# Side-chain replacements in a nanobody against an ATP-cone domain-containing protein

The target is an ATP-cone domain-containing protein from the Microgenomates group.

Target sequence: MNINVLKKGGSTEPFYKDKITRVITAAGLNPQESGTLSETINQWAQSQQDPIPTNQIRNKVLEELQKINPHVADVFIWYEKSKETASDTGPKDLNP

Starting nanobody, numbered sequentially along the chain: QVQLVESGGGLVQAGGSLRLSCAASGSISGFVVKGWYRQAPGKERELVAAILQDDLTLYADSVKGRFTISRDNAKNTVYLQMNSLKPEDTAVYYCNFLSYGSRGRRSYTEDYWGKGTPVTVSS

A model of the two together, with the target as the first chain:
Amino acid sequence: MNINVLKKGGSTEPFYKDKITRVITAAGLNPQESGTLSETINQWAQSQQDPIPTNQIRNKVLEELQKINPHVADVFIWYEKSKETASDTGPKDLNP
Amino acid sequence: QVQLVESGGGLVQAGGSLRLSCAASGSISGFVVKGWYRQAPGKERELVAAILQDDLTLYADSVKGRFTISRDNAKNTVYLQMNSLKPEDTAVYYCNFLSYGSRGRRSYTEDYWGKGTPVTVSS
């Protein structure tokens, strides 16, 4: 159950399902659907090679979102892009 | 259910401005995402601008600095101010809102779409 994420800068951190839930809810997905989707991502992540590149997780989330609601998928892409230009360090950073 | 009606489209010369309105038949404060799409002839529909629940605004790179999305909850209306228009902005513009809905015990994300308003930008 301890799967790590390989970030763009080469550091690793633990995979957290709850981060995914928070991000896709912010992009507009219903909280119940967000919980279901993030669990799907969690189960998929357990079958991957540790550590998992961040972009591979992002692509899997996008793939699943497009099955549920293409509009949320569109918003998610832009939301993630805005975060990418602001920071490369991850969800625990205190910086904007 | 809530109906969305776009207005404000038309023919305009390059460099000009238009203001699109999306009027809802009910309160818009309950929608979690309010946005505009456009579809040019022969192209897929693309997201142009959106307002999220926390009032964060997001824009396509092709329209940043030229377009502004806004809302007026008292009028149940979302706007798209389009400045410095280019021929490439020619499209049918649709508003699209997301809400939380339920069907029995299941909760869903629901889409609401307007019928569209055409915009033509001549060179």

All structures and binding outcomes here come from computational prediction, not from measurement.

## L52F/R106T

In the starting binder, the initial lead, CDR2 residue L52 rests against target V75 and Y79, while CDR3 residue R106 only grazes target Q32. The L52F/R106T form is predicted to grip the target far less tightly and is dropped. No reliable binding geometry emerges. Phenylalanine may crowd the target helix, but the loss of arginine could also contribute.

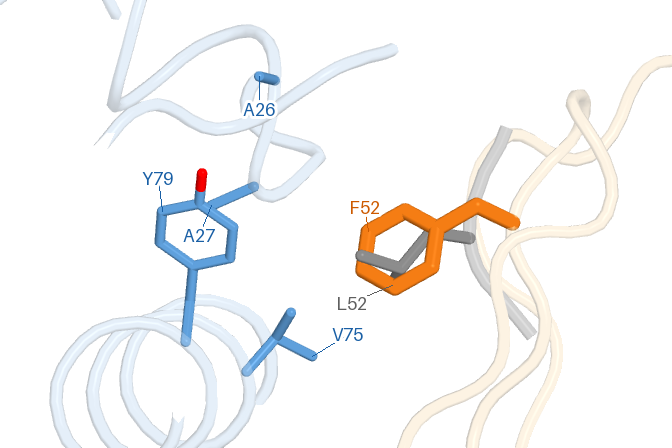
L52F near target A26, A27, V75 and Y79, with the old side chain in gray, the new one in orange and target residues in blue. Only one of the repeated predictions is pictured each time, with dashes for its possible hydrogen bonds; some don't hold up in repeat predictions, and the text doesn't count them.

## Y59S/R106K

Binder Y59, in CDR2, brushes target W78, and R106 makes its marginal contact with target Q32. The pair is predicted to be neutral for binding, so the lead is unchanged. S59 still brushes W78, and K106 keeps the positive charge without any persistent target contact. The ring at position 59 appears dispensable.

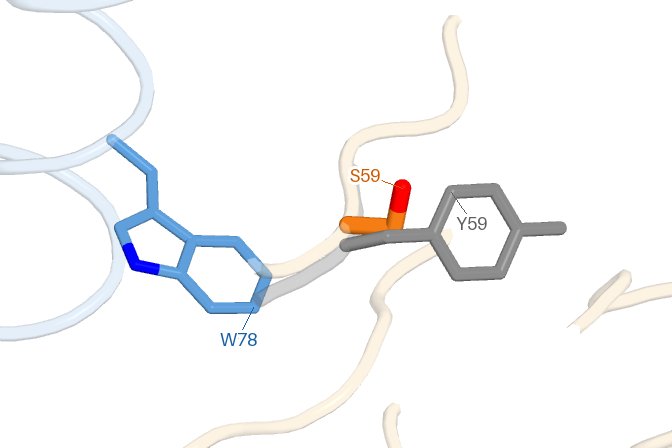
Y59S beside target W78.

## Y59F/L98M

This candidate replaces binder Y59, at the edge of target W78, and CDR3 residue L98, which lightly touches target N69, H71 and V72. Its predicted association is on par with the current lead, which is retained. F59 remains peripheral, while flexible M98 settles against H71 and V72. Binder D61 also meets target W78, and binder T109 hydrogen-bonds to the target G28 backbone. These added contacts bring no evident gain.

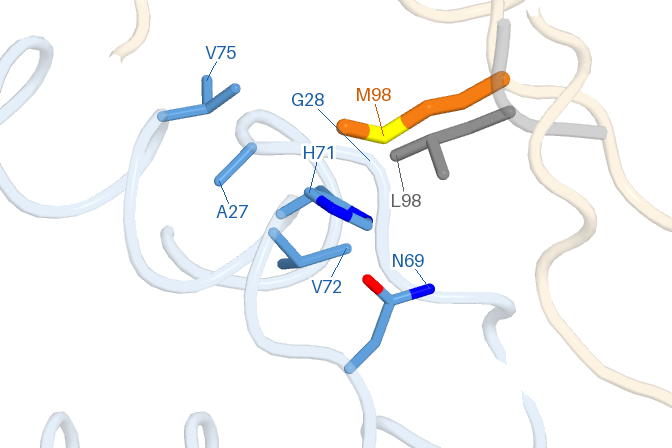
L98M among target A27, G28, N69, H71, V72 and V75.

## V32F/S107G

Binder V32, in CDR1, sits against target loop residue G28. In CDR3, S107 contacts target Q32 and hydrogen-bonds to it through the binder backbone. In the V32F/S107G variant, modelled binding is much weaker than in the current lead, and the pair is discarded. The complex is poorly defined. A phenyl ring may not fit so close to the target backbone, although this candidate cannot separate the two replacements.

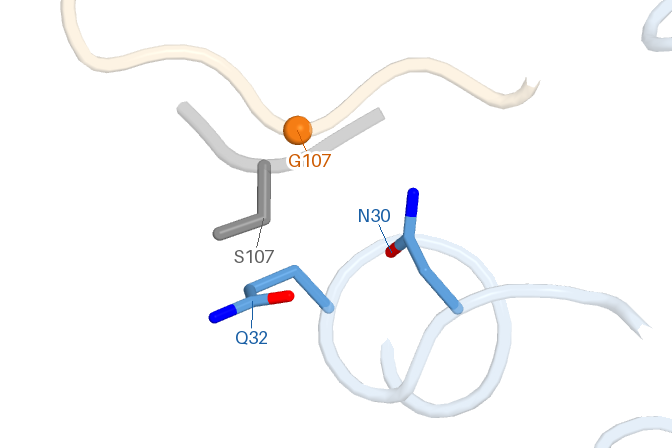
S107G near target N30 and Q32.

## L58Y/S107K

Binder L58, in CDR2, lies against target W78 and Y79, and S107 adjoins target Q32. The L58Y/S107K form is expected to hold the target less tightly and is not kept. Its placement is uncertain. Both replacements add bulk, and tyrosine may be hard to accommodate beside the target's aromatic rings.

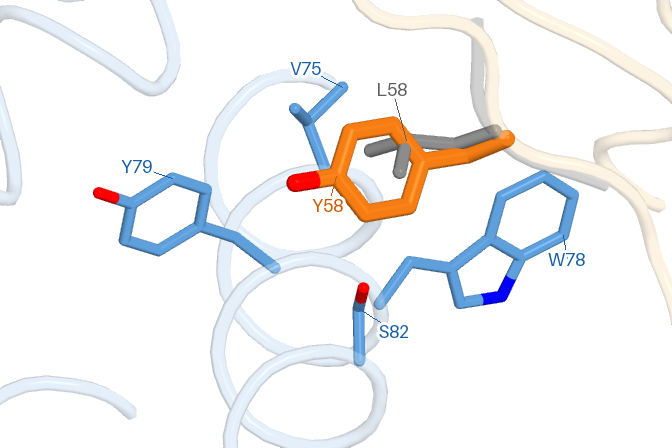
L58Y near target V75, W78, Y79 and S82.

## V33Q/D111H

Binder V33, in CDR1, skims target A27, G28 and V75, while CDR3 residue D111 hydrogen-bonds to target N69. V33Q/D111H amounts to a large downgrade in predicted binding and is set aside. No dependable pose is found. Glutamine brings a polar amide to a mostly nonpolar spot, and histidine may be too bulky for position 111.

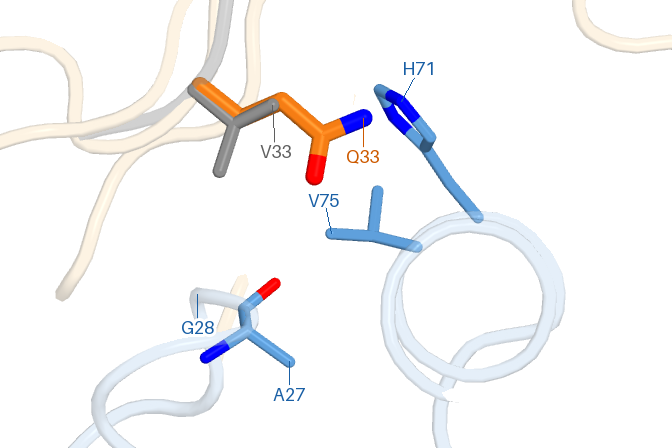
V33Q overlaid on the lead's pose, near target A27, G28, H71 and V75.

## L56I/L98E

Binder L56, in CDR2, leans on target Y79, and L98 lies loosely by target N69, H71 and V72. For the binder carrying L56I/L98E, computed association is strongly disfavored relative to the current lead, which stays. The docking arrangement is unresolved. Since methionine is tolerated at 98, the cost of partly burying a charged glutamate is a plausible cause, though the branching of I56 may also matter.

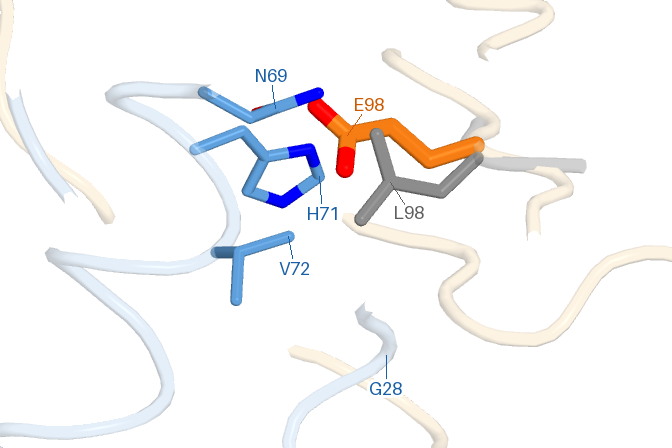
L98E overlaid on the lead's pose, near target G28, N69, H71 and V72.

## L58I/S107G

Binder L58 contacts target W78 and Y79, and S107 forms its backbone hydrogen bond with target Q32. In the L58I/S107G variant, predicted binding is stronger, and this candidate becomes the current lead.

I58 lies against target V75 and W78, G107 preserves the bond to Q32, and binder D61 gains contact with W78. Isoleucine's branch near the backbone may fit this helix face better, while a backbone bond needs no serine side chain. Neither replacement can be credited alone, but tolerance of G107 points to V32F as the likelier problem in V32F/S107G.

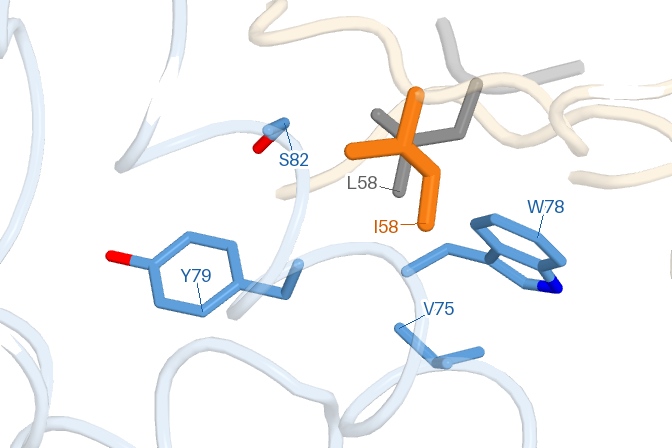
L58I near target V75, W78, Y79 and S82.

## L56N/T109I

Binder L56 touches target Y79. CDR3 residue T109 hydrogen-bonds to the target N30 backbone and, through both side chain and backbone, to target E33. The L56N/T109I form has a far weaker predicted grip and is not carried forward. It has no well-defined pose. Isoleucine lacks threonine's hydroxyl, and asparagine offers Y79 less nonpolar surface, so both changes plausibly hurt.

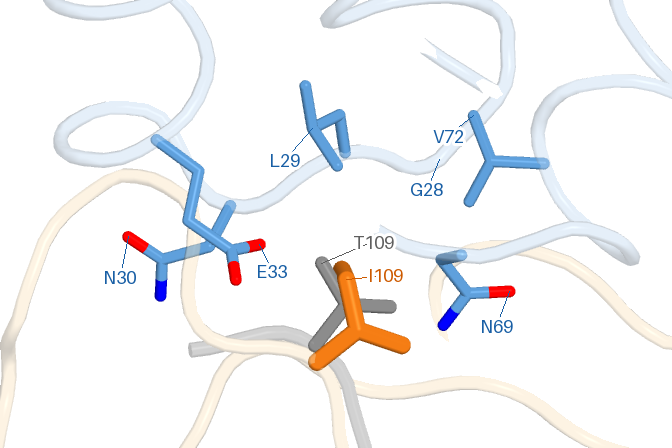
T109I overlaid on the lead's pose, near target G28, L29, N30, E33, N69 and V72.

## N96I/Y100L

At the base of CDR3, binder N96 just reaches target H71, while Y100 covers target N30 and P31. The pair is a major downgrade to modelled binding, leaving the lead in place. The binder cannot be positioned with confidence. Aromatic rings stack well on proline, and leucine may be a poor substitute; the effect of I96 is not separable.

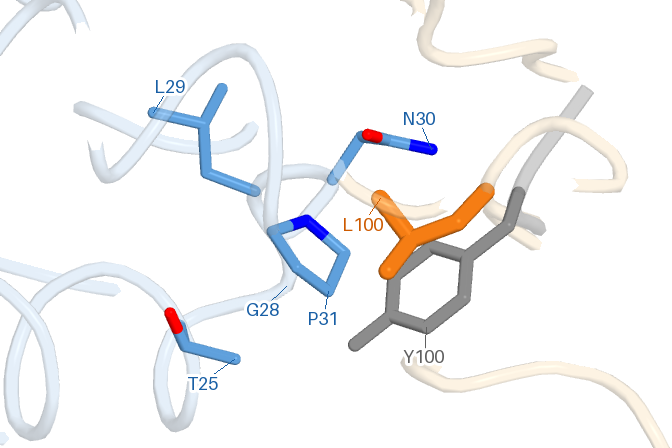
Y100L overlaid on the lead's pose, near target T25, G28, L29, N30 and P31.

## I58W/R106L

Binder I58 nestles against target V75 and W78, and R106 sits at the margin of target Q32. With I58W/R106L, predicted association is heavily disfavored relative to the current lead, and neither replacement is kept. No trustworthy complex results. Together with L58Y, this suggests that large rings fit poorly at 58, although losing the charge at 106 is another possible explanation.

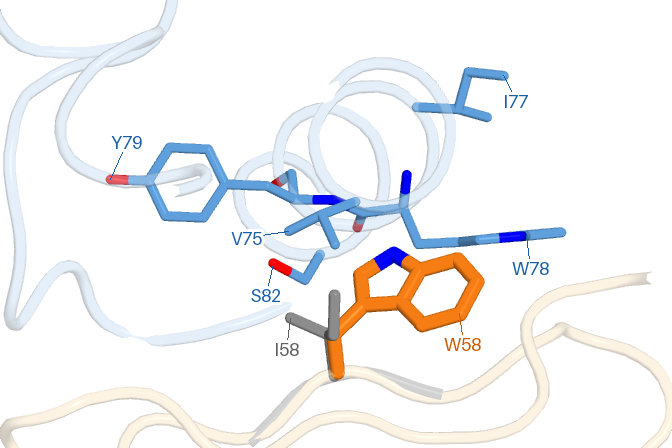
I58W overlaid on the lead's pose, near target V75, I77, W78, Y79 and S82.

## L56W/G101S

Binder L56 rests on target Y79, and CDR3 residue G101 grazes target N30. In the L56W/G101S variant, computed binding is stronger than in the current lead, and both replacements are adopted.

W56 extends along the target helix over Y79, S82 and K83 and hydrogen-bonds to S82. S101 still only grazes N30. Elsewhere, binder L98 meets target V72, the binder R105 backbone bonds to target Q32, and binder T109 bonds to the target G28 backbone. The broad indole, with its hydrogen-bond donor, is the likelier source of the gain, but S101 may help shape CDR3.

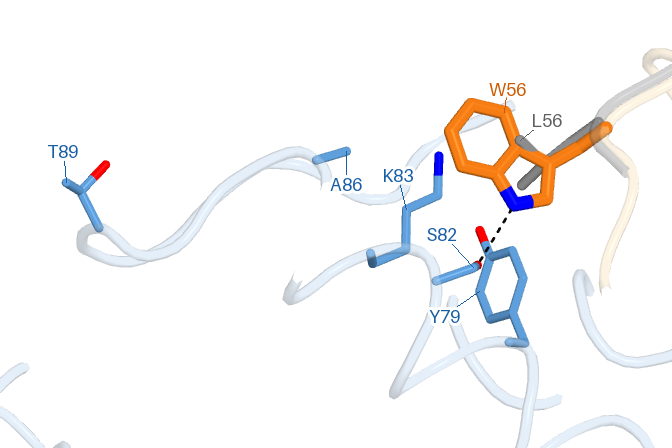
L56W near target Y79, S82, K83, A86 and T89.

## I58A/Y100S

In the current lead, binder I58 contacts target V75, W78 and Y79, and Y100 covers target N30 and P31. The I58A/Y100S form is predicted to grip much less tightly and is dropped.

A58 reaches only W78, and S100 only N30. Binder Y37 gains a hydrogen bond to target H71 but loses packing with D74, and binder L52 parts from V75. Binder W56 picks up target P91 but loses its bond to S82. Shrinking both side chains probably removes nonpolar surface that steadies the wider interface.

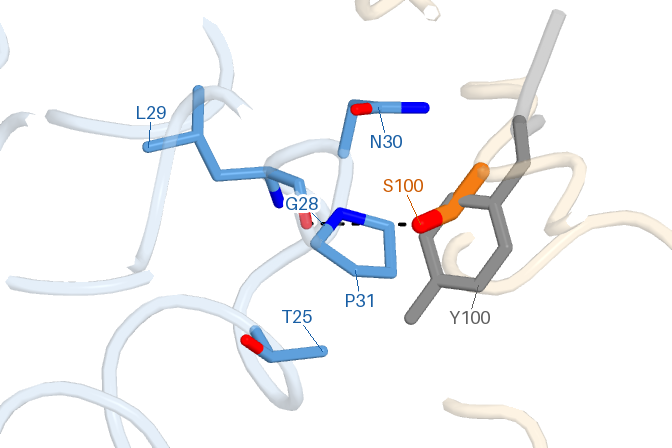
Y100S near target T25, G28, L29, N30 and P31.

## W56L/Y108S

Binder W56 spans target Y79, S82 and K83 and bonds to S82, while CDR3 residue Y108 hydrogen-bonds to target N30 through its backbone. This pair is a steep downgrade in expected binding and is not retained. The pose becomes uncertain. Because earlier leads dock with L56, the reversion alone seems an insufficient explanation; the Y108 ring may support the CDR3 conformation.

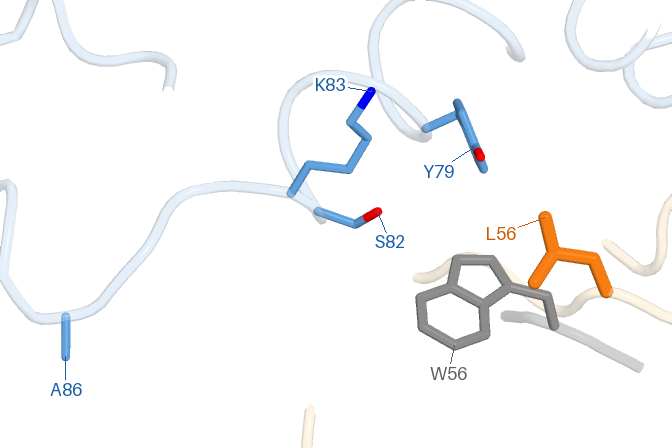
W56L near target Y79, S82, K83 and A86.

## D54I/D111R

Binder D54, in CDR2, has no lasting target contact. D111 now hydrogen-bonds to target N69 and H71 and lies against H71. For the binder carrying D54I/D111R, modelled association is far less favorable, so the current lead stands. The binder docks differently, with I54 on target T25 and A26 and R111 just touching target W78. Long, positively charged arginine may not fit beside H71, and the new hydrophobic residue may encourage the alternative placement.

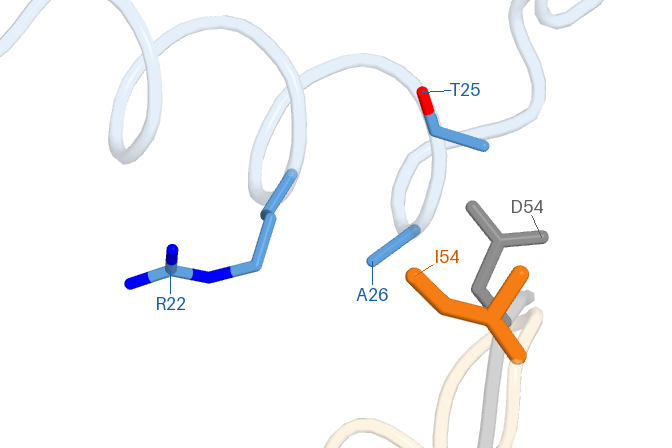
D54I near target R22, T25 and A26, with the lead overlaid on the candidate's pose.

## W56L/I58L

This candidate restores both starting leucines, replacing binder W56, on target Y79, S82 and K83, and I58, on target V75, W78 and Y79. Predicted binding is weaker than in the current lead, which is kept. L56 touches only Y79, L58 loses V75, and binder D61 leaves target W78. Since G107 and S101 remain, the comparison supports a joint contribution from W56 and I58, probably through fuller coverage of the helix.

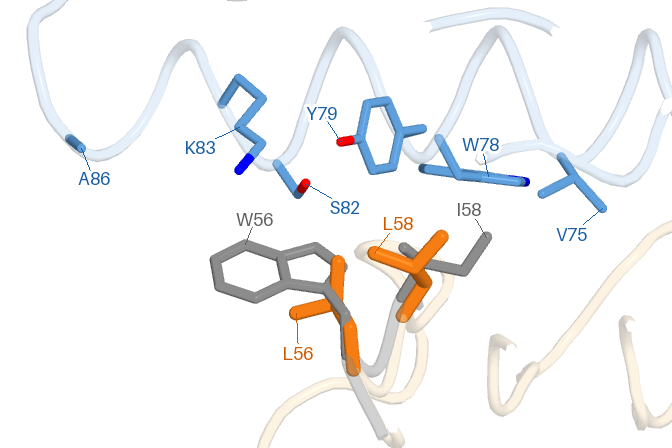
W56L and I58L near target V75, W78, Y79, S82, K83 and A86.

## S99A/D111S

Binder S99, in CDR3, makes no consistent target contact, whereas D111 bonds to target N69 and H71. The S99A/D111S form is predicted to grip the target more tightly and becomes the current lead.

A99 also makes no steady contact, and S111 keeps a hydrogen bond to H71. Binder T109 gains packing with target V72 but loses its side-chain bond to E33. Packing of binder Y37 with H71 and of binder L98 with V72 is also lost. The contacts do not readily explain the gain. Neutral serine may be cheaper to bury than aspartate, or alanine may stabilize the loop.

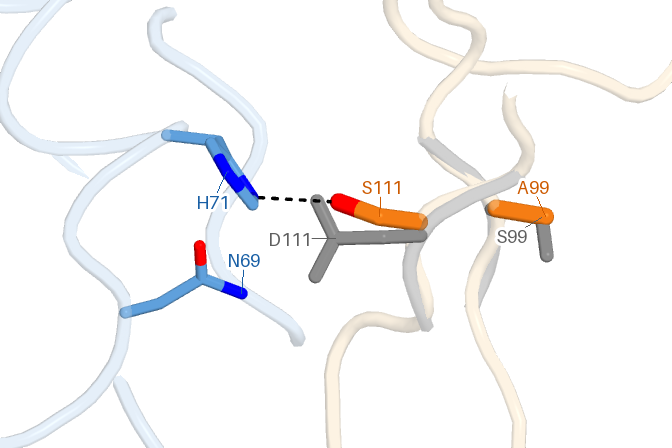
S99A and D111S, shown with target N69 and H71.

## Y59W/T109V

Binder Y59 brushes target W78. T109 bonds to the backbones of target G28 and N30, uses its own backbone to bond to target E33 and N69, and touches V72. Y59W/T109V is a large downgrade to predicted binding and is discarded. In an altered pose, W59 forms a backbone-to-backbone bond with target S87 and V109 contacts target D74. Valine matches threonine's shape without the hydroxyl, so this result, like T109I, suggests that the hydroxyl anchors CDR3. An effect of bulky W59 is not excluded.

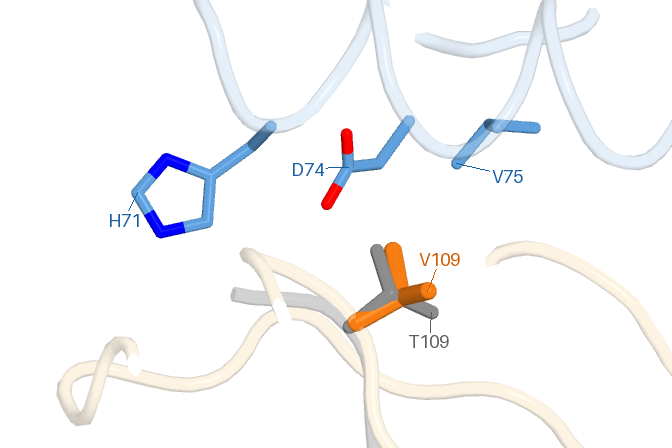
T109V near target H71, D74 and V75, with the lead overlaid on the candidate's pose.

## Final design and target preferences

The best design carries L56W/L58I/S99A/G101S/S107G/D111S. Its interface is confidently modelled, and its predicted binding is far better than that of the starting nanobody.

Final sequence: QVQLVESGGGLVQAGGSLRLSCAASGSISGFVVKGWYRQAPGKERELVAAILQDDWTIYADSVKGRFTISRDNAKNTVYLQMNSLKPEDTAVYYCNFLAYSSRGRRGYTESYWGKGTPVTVSS

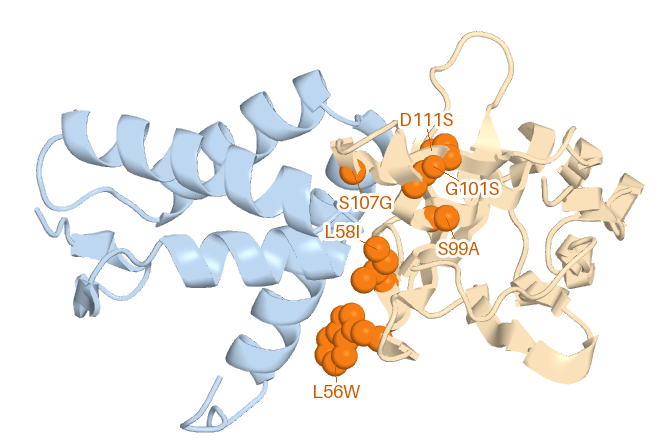
The final complex, with the target in pale blue, the binder in pale orange and side chains that differ from the start as orange spheres.

The predictions favor close, largely nonpolar coverage of the target helix from H71 to K83. Binder L52 and I58 supply medium-sized aliphatic side chains against target V75, W78 and Y79, while W56 provides a large ring that reaches and bonds to target S82. Binder framework residues Y37, L47, A60, D61 and W113 complete this face, with Y37 bonding to target D74.

Around target G28 to E33, the predictions favor compact V32, aromatic Y100 and hydroxyl-bearing T109 on the binder, supported by backbone hydrogen bonds from R105, G107 and Y108. Small, neutral, polar S111 suits target H71. Binder position 59 tolerates serine or phenylalanine, 98 methionine, and 106 lysine.

Because replacements are tested in pairs, individual liabilities remain inferences. The predictions argue against aromatic rings at binder positions 32, 52 and 58, alanine at 58, glutamine at 33, glutamate at 98 and bulky residues at 111. They also disfavor removing the rings of W56, Y100 and Y108 or the hydroxyl of T109.